Designing a minibinder against a Bacteroidales HU protein

The surface this binder covers runs from the target's N-terminal tip, along a helix that mixes polar and hydrophobic side chains, and onto neighbouring beta strands. The target is an HU family DNA-binding protein from Bacteroidales, and the 77-residue minibinder meets it with a long N-terminal loop and its first and third helices.

Target sequence: MTPLQEITYNIVKELQDKRAAEHREPVNVSMLDIQRAMNELVKTALNGLVEDGTMSWFSSLNGIPLFKIQKPIK

Starting binder: NPPLKPENGDPSEIKDDEDFWNLATNGVFMVIEGVSAEEAKRTARSMAERMGMSEDEIEGILSTIEVLAEVIEAARQ

Backbone model:
């Protein structure tokens, strides 16, 4: 499986299992659910890199985040 | 003009725009799948322009793709 296929499978399985555990129907996962979960993965990665000092960011006047590498990677 | 926090900025000022994050995320995952950072950025800009996004928003999307592409490319060494 490609990295994207593996990530997509894990997202679908996790959401499906969560809905089943909460007795929610249908347990089916939409494309919107998948896209939102992928967005959260990217945000989480950015937050981790900012928190460990690899990156910094600031918000523009319109609320647009702008990122910068602070340290050499590897 | 209030001062910016040096290392993190103010989280309450982050725009939670789905179109912004959809394009940024899709570009990052293109790089994860082996597409060059330059092609991923070119695709994201093209889509953002067709959606009528401002140059400010486009710059943010491309910045996000670029910094994460650097991390991804470094991990492949």
């Amino acid at each position: 499986m490609t990295p994207l296929q593996e990530i997509t499978y894990n997202i679908v399985k996790e959401l499906q299992d969560k809905r089943a555990a909460e007795h929610r129907e249908p347990v089916n996962v939409s494309m919107l659910d998948i896209q939102r979960a992928m967005n959260e993965l990217v945000k989480t990665a950015l937050n981790g890199l900012v928190e460990d000092g690899t990156m910094s960011w600031f918000s523009s006047l319109n609320g647009i985040p702008l990122f910068k590498i602070q340290k050499p990677i590897k | 003009n209030p001062p910016l926090k040096p290392e993190n900025g103010d989280p309450s000022e982050i725009k939670d725009d789905e179109d912004f994050w959809n394009l940024a995320t899709n570009g990052v995952f293109m790089v994860i799948e082996g597409v060059s950072a330059e092609e991923a950025k070119r695709t994201a800009r093209s889509m953002a322009e067709r959606m009528g996004m401002s140059e400010d928003e486009i710059e943010g999307i491309l910045s996000t793709i670029e910094v994460l592409a650097e991390v991804i490319e470094a991990a492949r060494q």

Nothing here is measured: the structures and the effects on binding are computed, and are best read as plausible guesses. Each trial makes replacements in the reference, the best binder so far, and is compared with it.

Trial 1 makes P3F, K15S and D56M, and ranks higher. In the binder's loop, F3 settles against target K43, L46, W57 and F67, where proline had no steady contact, and S15 keeps the backbone hydrogen bond to target G63. In helix 3, M56 trades a hydrogen bond with target N62 for packing against S60 and I64. Burying more hydrophobic surface may explain the gain. All three replacements enter the reference.

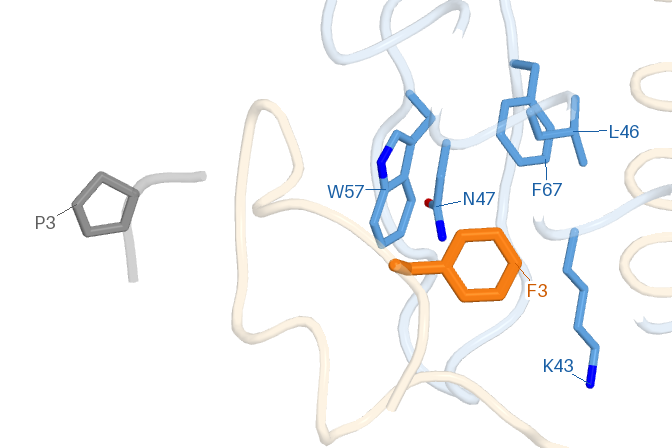
P3F near target K43, L46, W57 and F67, with the old side chain gray, the new one orange and target residues blue. Here and below, any dashes link polar atoms that lie close in one sampled model; the text follows the consensus of the predictions, so the two can differ.

Trial 2, E7Q with N8K, is predicted to impair binding. Neither loop position had a steady partner. Q7 now lies against target W57 and F58, with a backbone hydrogen bond to W57, which K8 only grazes. But binder F3 leaves target K43 and L46, and binder D16 loses its salt bridge to K43, perhaps outweighing the gains.

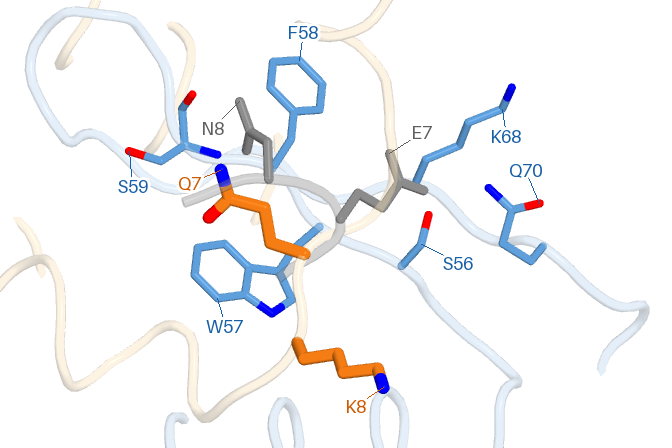
E7Q and N8K beside target W57 and F58.

With P2I, K5R and I14R, trial 3 ranks lower. I2 swaps a backbone hydrogen bond to target N47 for packing against N47, V50 and W57, while position 5 stays unengaged. R14 gives up isoleucine's hold on target W57 and P65, and the adjacent binder S15 loses its backbone bond. A charged side chain may suit that nonpolar patch poorly.

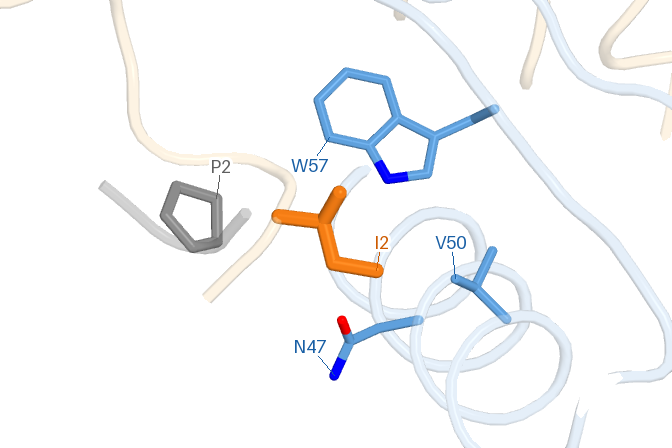
P2I near target N47, V50 and W57.

Trial 4 combines L4F, E7R and E70D, and predicted binding is reduced. Binder L4 touched target V50 and bonded through its backbone to N47, whereas the bulkier phenylalanine merely brushes W57. R7 and, in helix 3, D70 make little contact. Binder F3 also loses target L46, suggesting a less well seated loop.

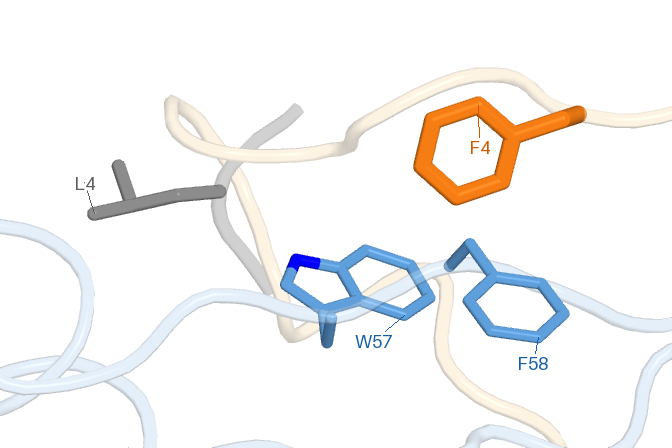
L4F beside target W57 and F58.

In trial 5, E7H, E70R and V71I together rank far lower. In helix 3, R70 gains packing against target I69, and I71 meets target L49 and I73 as valine did. H7 only skims the strand. The damage may lie in the binder's loop, where F3 loses target K43 and L46, and S15 its bond to target G63.

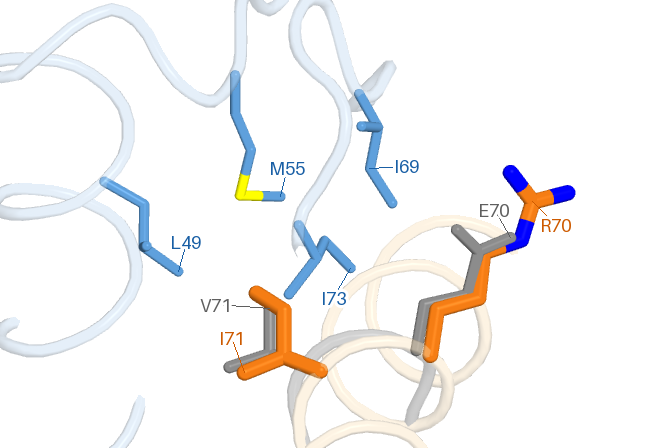
V71I and E70R with target L49, M55, I69 and I73.

Trial 6 pairs S12I with S63N and is predicted to be beneficial. Loop residue I12 reaches target S59, where serine had no steady contact. In helix 3, N63 keeps the contact with target L66 and the hydrogen bond to the backbone of F67, and now packs against F67 too. Both larger side chains plausibly fit the strands more closely, and both are carried forward.

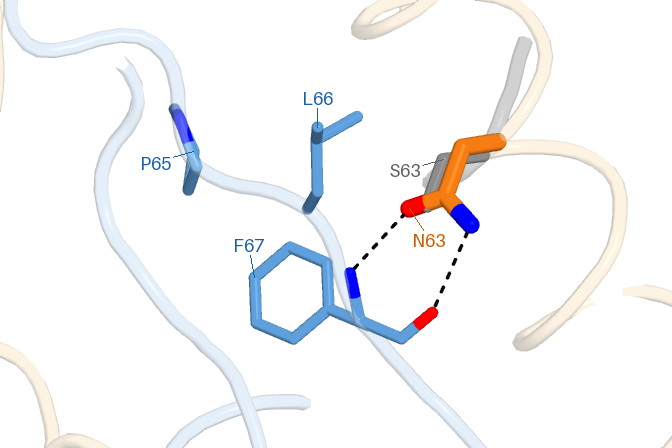
S63N beside target P65, L66 and F67.

Trial 7 tries N1S, M56D and E57M, leaving predicted binding about unchanged. The binder's M56 and E57 both rested on target I64. Now D56 hydrogen bonds to target N62, while M57 and the terminal S1 make only glancing contact. The polar bond may offset the lost packing, and the reference stays.

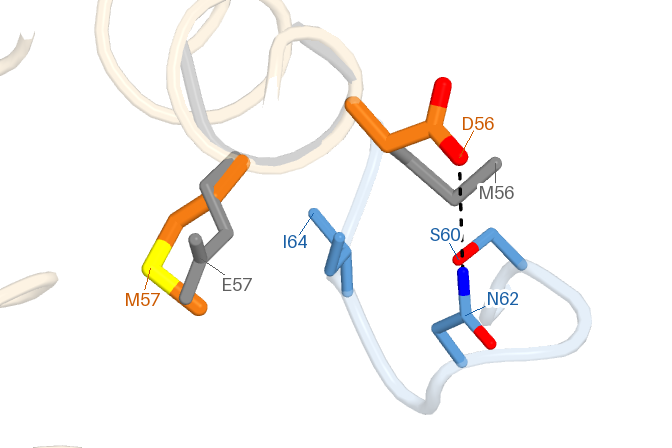
M56D and E57M near target S60, N62 and I64.

The replacements in trial 8, S15R, N22H and E70W, are predicted to be deleterious. W70 extends from target I69 onto P72 and I73, but R15 loses the backbone bond to target G63. In helix 1, H22 hydrogen bonds to target Q35 instead of N39, and binder N26 loses its own bond to Q35. Extra aromatic packing apparently cannot repay the disturbed polar network.

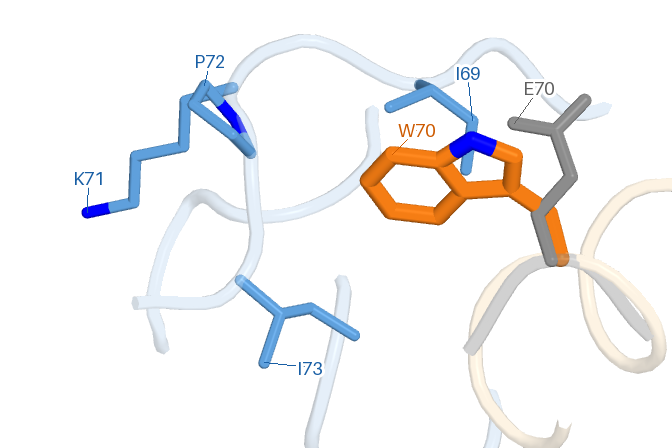
E70W with target I69, P72 and I73.

Trial 9 makes just N1S and M56D, and is predicted to be neutral. S1 hardly engages the target, and D56 again exchanges packing against target I64 for a bond to N62. Either arrangement seems acceptable, which suggests that methionine was not the main source of the gain in trial 1. Neither replacement is kept.

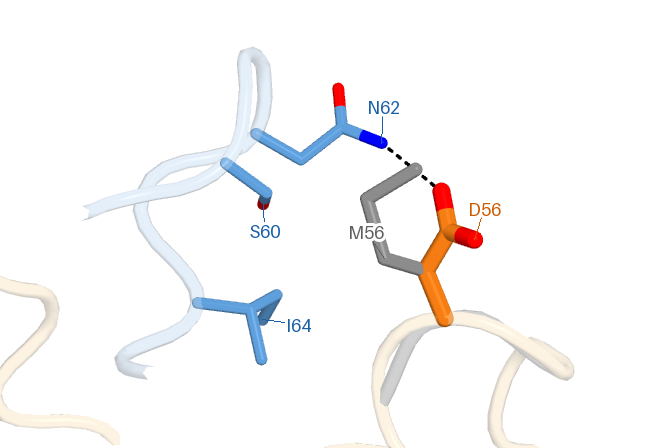
M56D near target S60, N62 and I64.

Trial 10, with L4V, I12Q and I32L, ranks about the same and is set aside. V4 keeps a backbone bond to target W57, adds one to N47 and touches E51. Q12 loosens the contact with target S59, while L32 in helix 1 covers target P3 as isoleucine did. Small gains and losses seem to cancel.

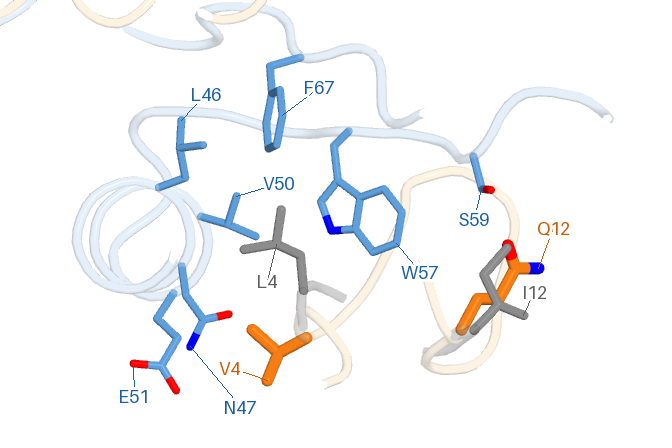
L4V and I12Q with target N47, E51, W57 and S59.

F3Q and E33L make up trial 11, which ranks lower. Q3 bonds through its backbone to target N47 but abandons the ring's contacts with K43, L46 and F67. In helix 1, L33 still touches target L4, but its nonpolar side chain cannot reproduce glutamate's hydrogen bonds to target T2 and the L4 backbone. Either loss could be responsible.

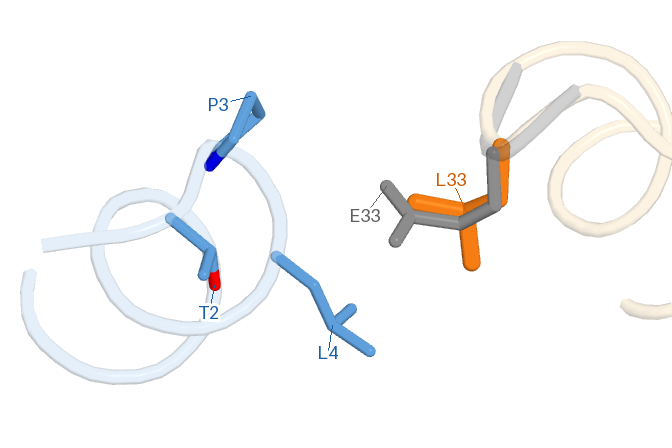
E33L beside target T2, P3 and L4.

Trial 12 introduces F3D, F29W and E70Y, and is predicted to impair binding. D3 has no steady contact where phenylalanine covered target K43, L46 and F67. In helix 1, W29 gains target P3 but loses M38, while Y70 adds target I73. As in trial 11, removing the ring at position 3 is a plausible cost, though it is not tested alone.

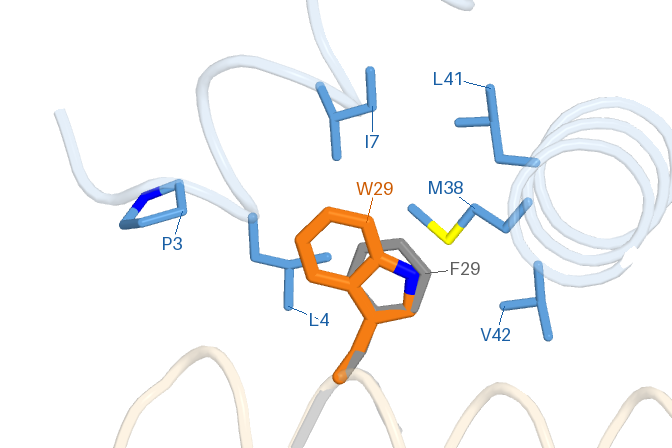
F29W among target P3, L4, I7 and M38.

After K5L, F29L and E59D in trial 13, predicted binding is essentially unchanged, so the reference stands. L29 retains target L4 and M38 but no longer reaches I7, and binder positions 5 and 59 remain peripheral. A smaller hydrophobic side chain appears adequate at position 29.

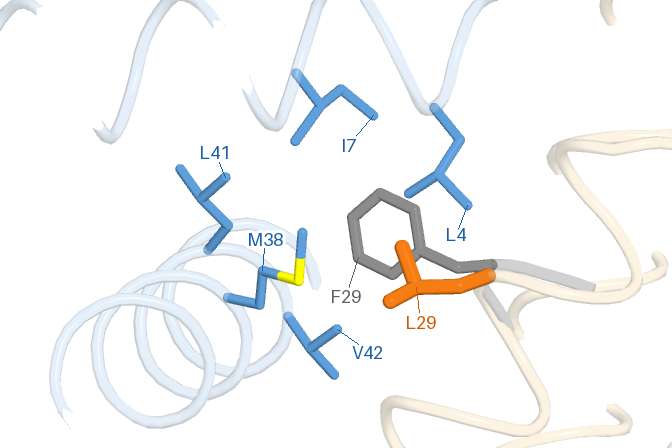
F29L among target L4, I7 and M38.

Trial 14, N1S with D10N, is predicted to be neutral and is not adopted. Neither loop position holds the target steadily before or after, which fits the lack of effect.

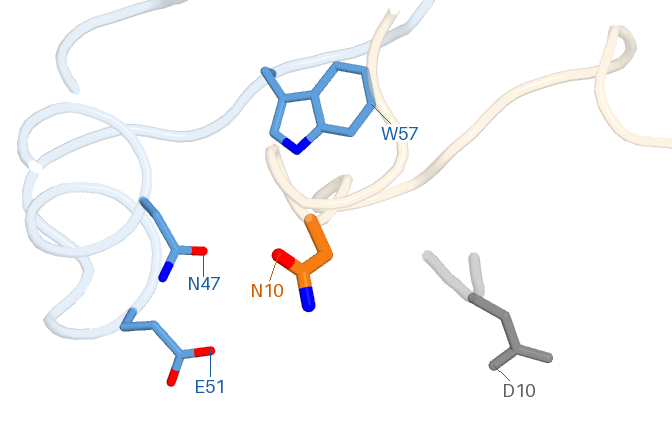
D10N shown with target N47, E51 and W57.

Trial 15 brings together N1S, E7Q and T64I, and predicted binding is improved. In helix 3, I64 packs against target L46 and F67, hydrophobic residues that threonine scarcely reached. S1 remains free. Binder E7, which by now has hydrogen bonds to target S56 and W57 and a salt bridge to K68, becomes a glutamine that only brushes W57. Better nonpolar packing may outweigh those losses, although T64I is not isolated. This design becomes the reference.

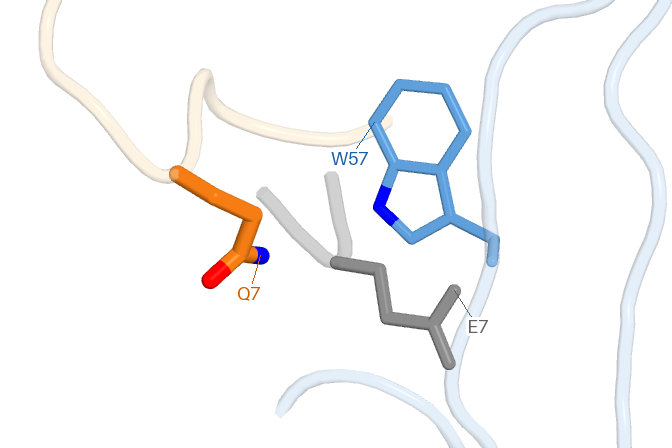
E7Q near target W57.

Trial 16 makes K5T and E70I, and ranks about level with the reference, which is retained. T5 turns a fleeting contact into a backbone hydrogen bond with target W57, and I70 rests on target I69 as glutamate did. The added bond brings no evident benefit.

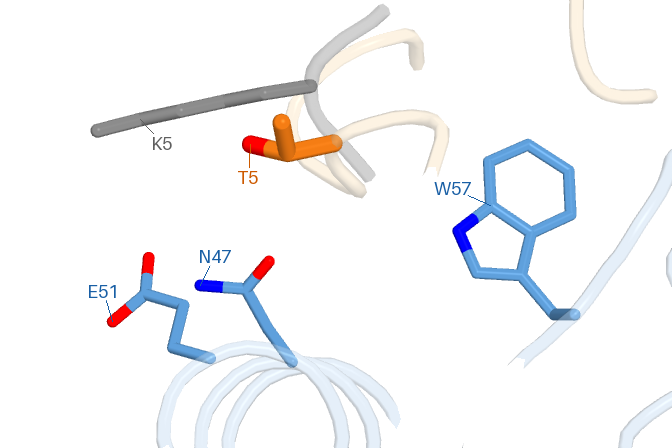
K5T near target N47, E51 and W57.

In trial 17, F3W, L4H and T25I are predicted to be strongly deleterious. In the reference, binder F3 lies against target K43 and N47, while binder L4 covers target V50, W57, P65 and F67. W3 reaches target L46 and F67, but the more polar H4 loses the leucine's packing. In helix 1, I25 keeps its neighbours but lacks the hydroxyl that bonded to target N39, and binder N26 loses its bond to target Q35. Both regions may contribute to the drop.

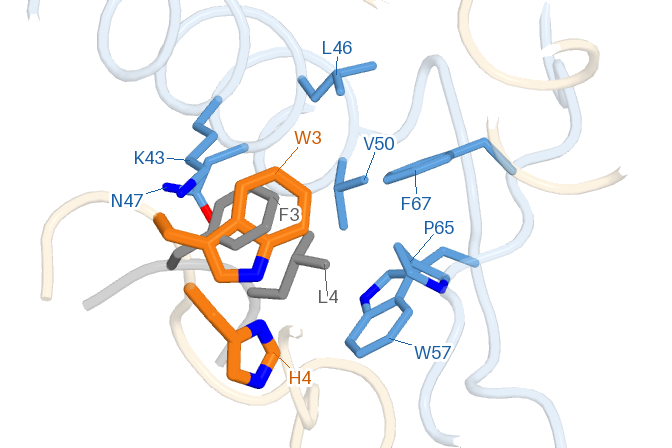
L4H and F3W with target K43, L46, V50, W57, P65 and F67.

The best design overall comes from trial 15 and carries N1S, P3F, E7Q, S12I, K15S, D56M, S63N and T64I. It ranks far higher than the start, and its interface is predicted with confidence.

Final binder: SPFLKPQNGDPIEISDDEDFWNLATNGVFMVIEGVSAEEAKRTARSMAERMGMSEMEIEGILNIIEVLAEVIEAARQ

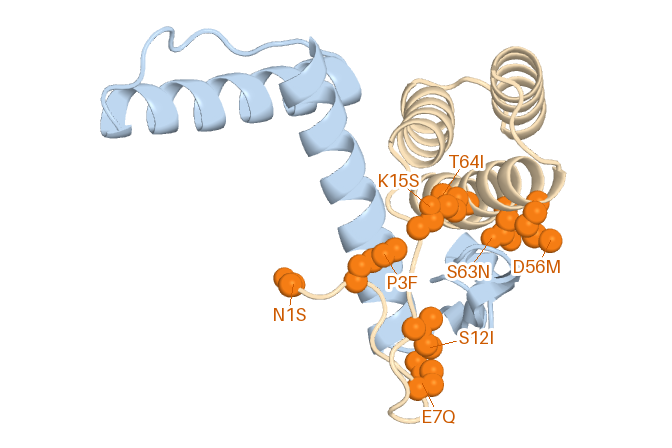
The final complex, with the target pale blue, the binder pale orange and side chains that differ from the start as orange spheres.

For this target, the predictions favor hydrophobic side chains over the patch around its L46, V50, W57, P65 and F67. The binder supplies F3, L4, I12 and I14 from its loop and I64 from helix 3, and covers target L4 and M38 with phenylalanine or leucine at position 29. They also favor polar partners around these patches: binder N22, T25 and N26 for target Q35 and N39, binder E33 for the target's N-terminal end, and binder N63 and the S15 backbone for the backbone of the strands.

Binder position 56 accepts methionine or aspartate, and no design with a replacement at position 70 ranks higher. Since the replacements come in groups, the cautions are inferences: avoid polar or charged residues at binder positions 3 and 14, rings at position 4, and added packing that comes at the cost of the loop's seating or the hydrogen bonds of helix 1.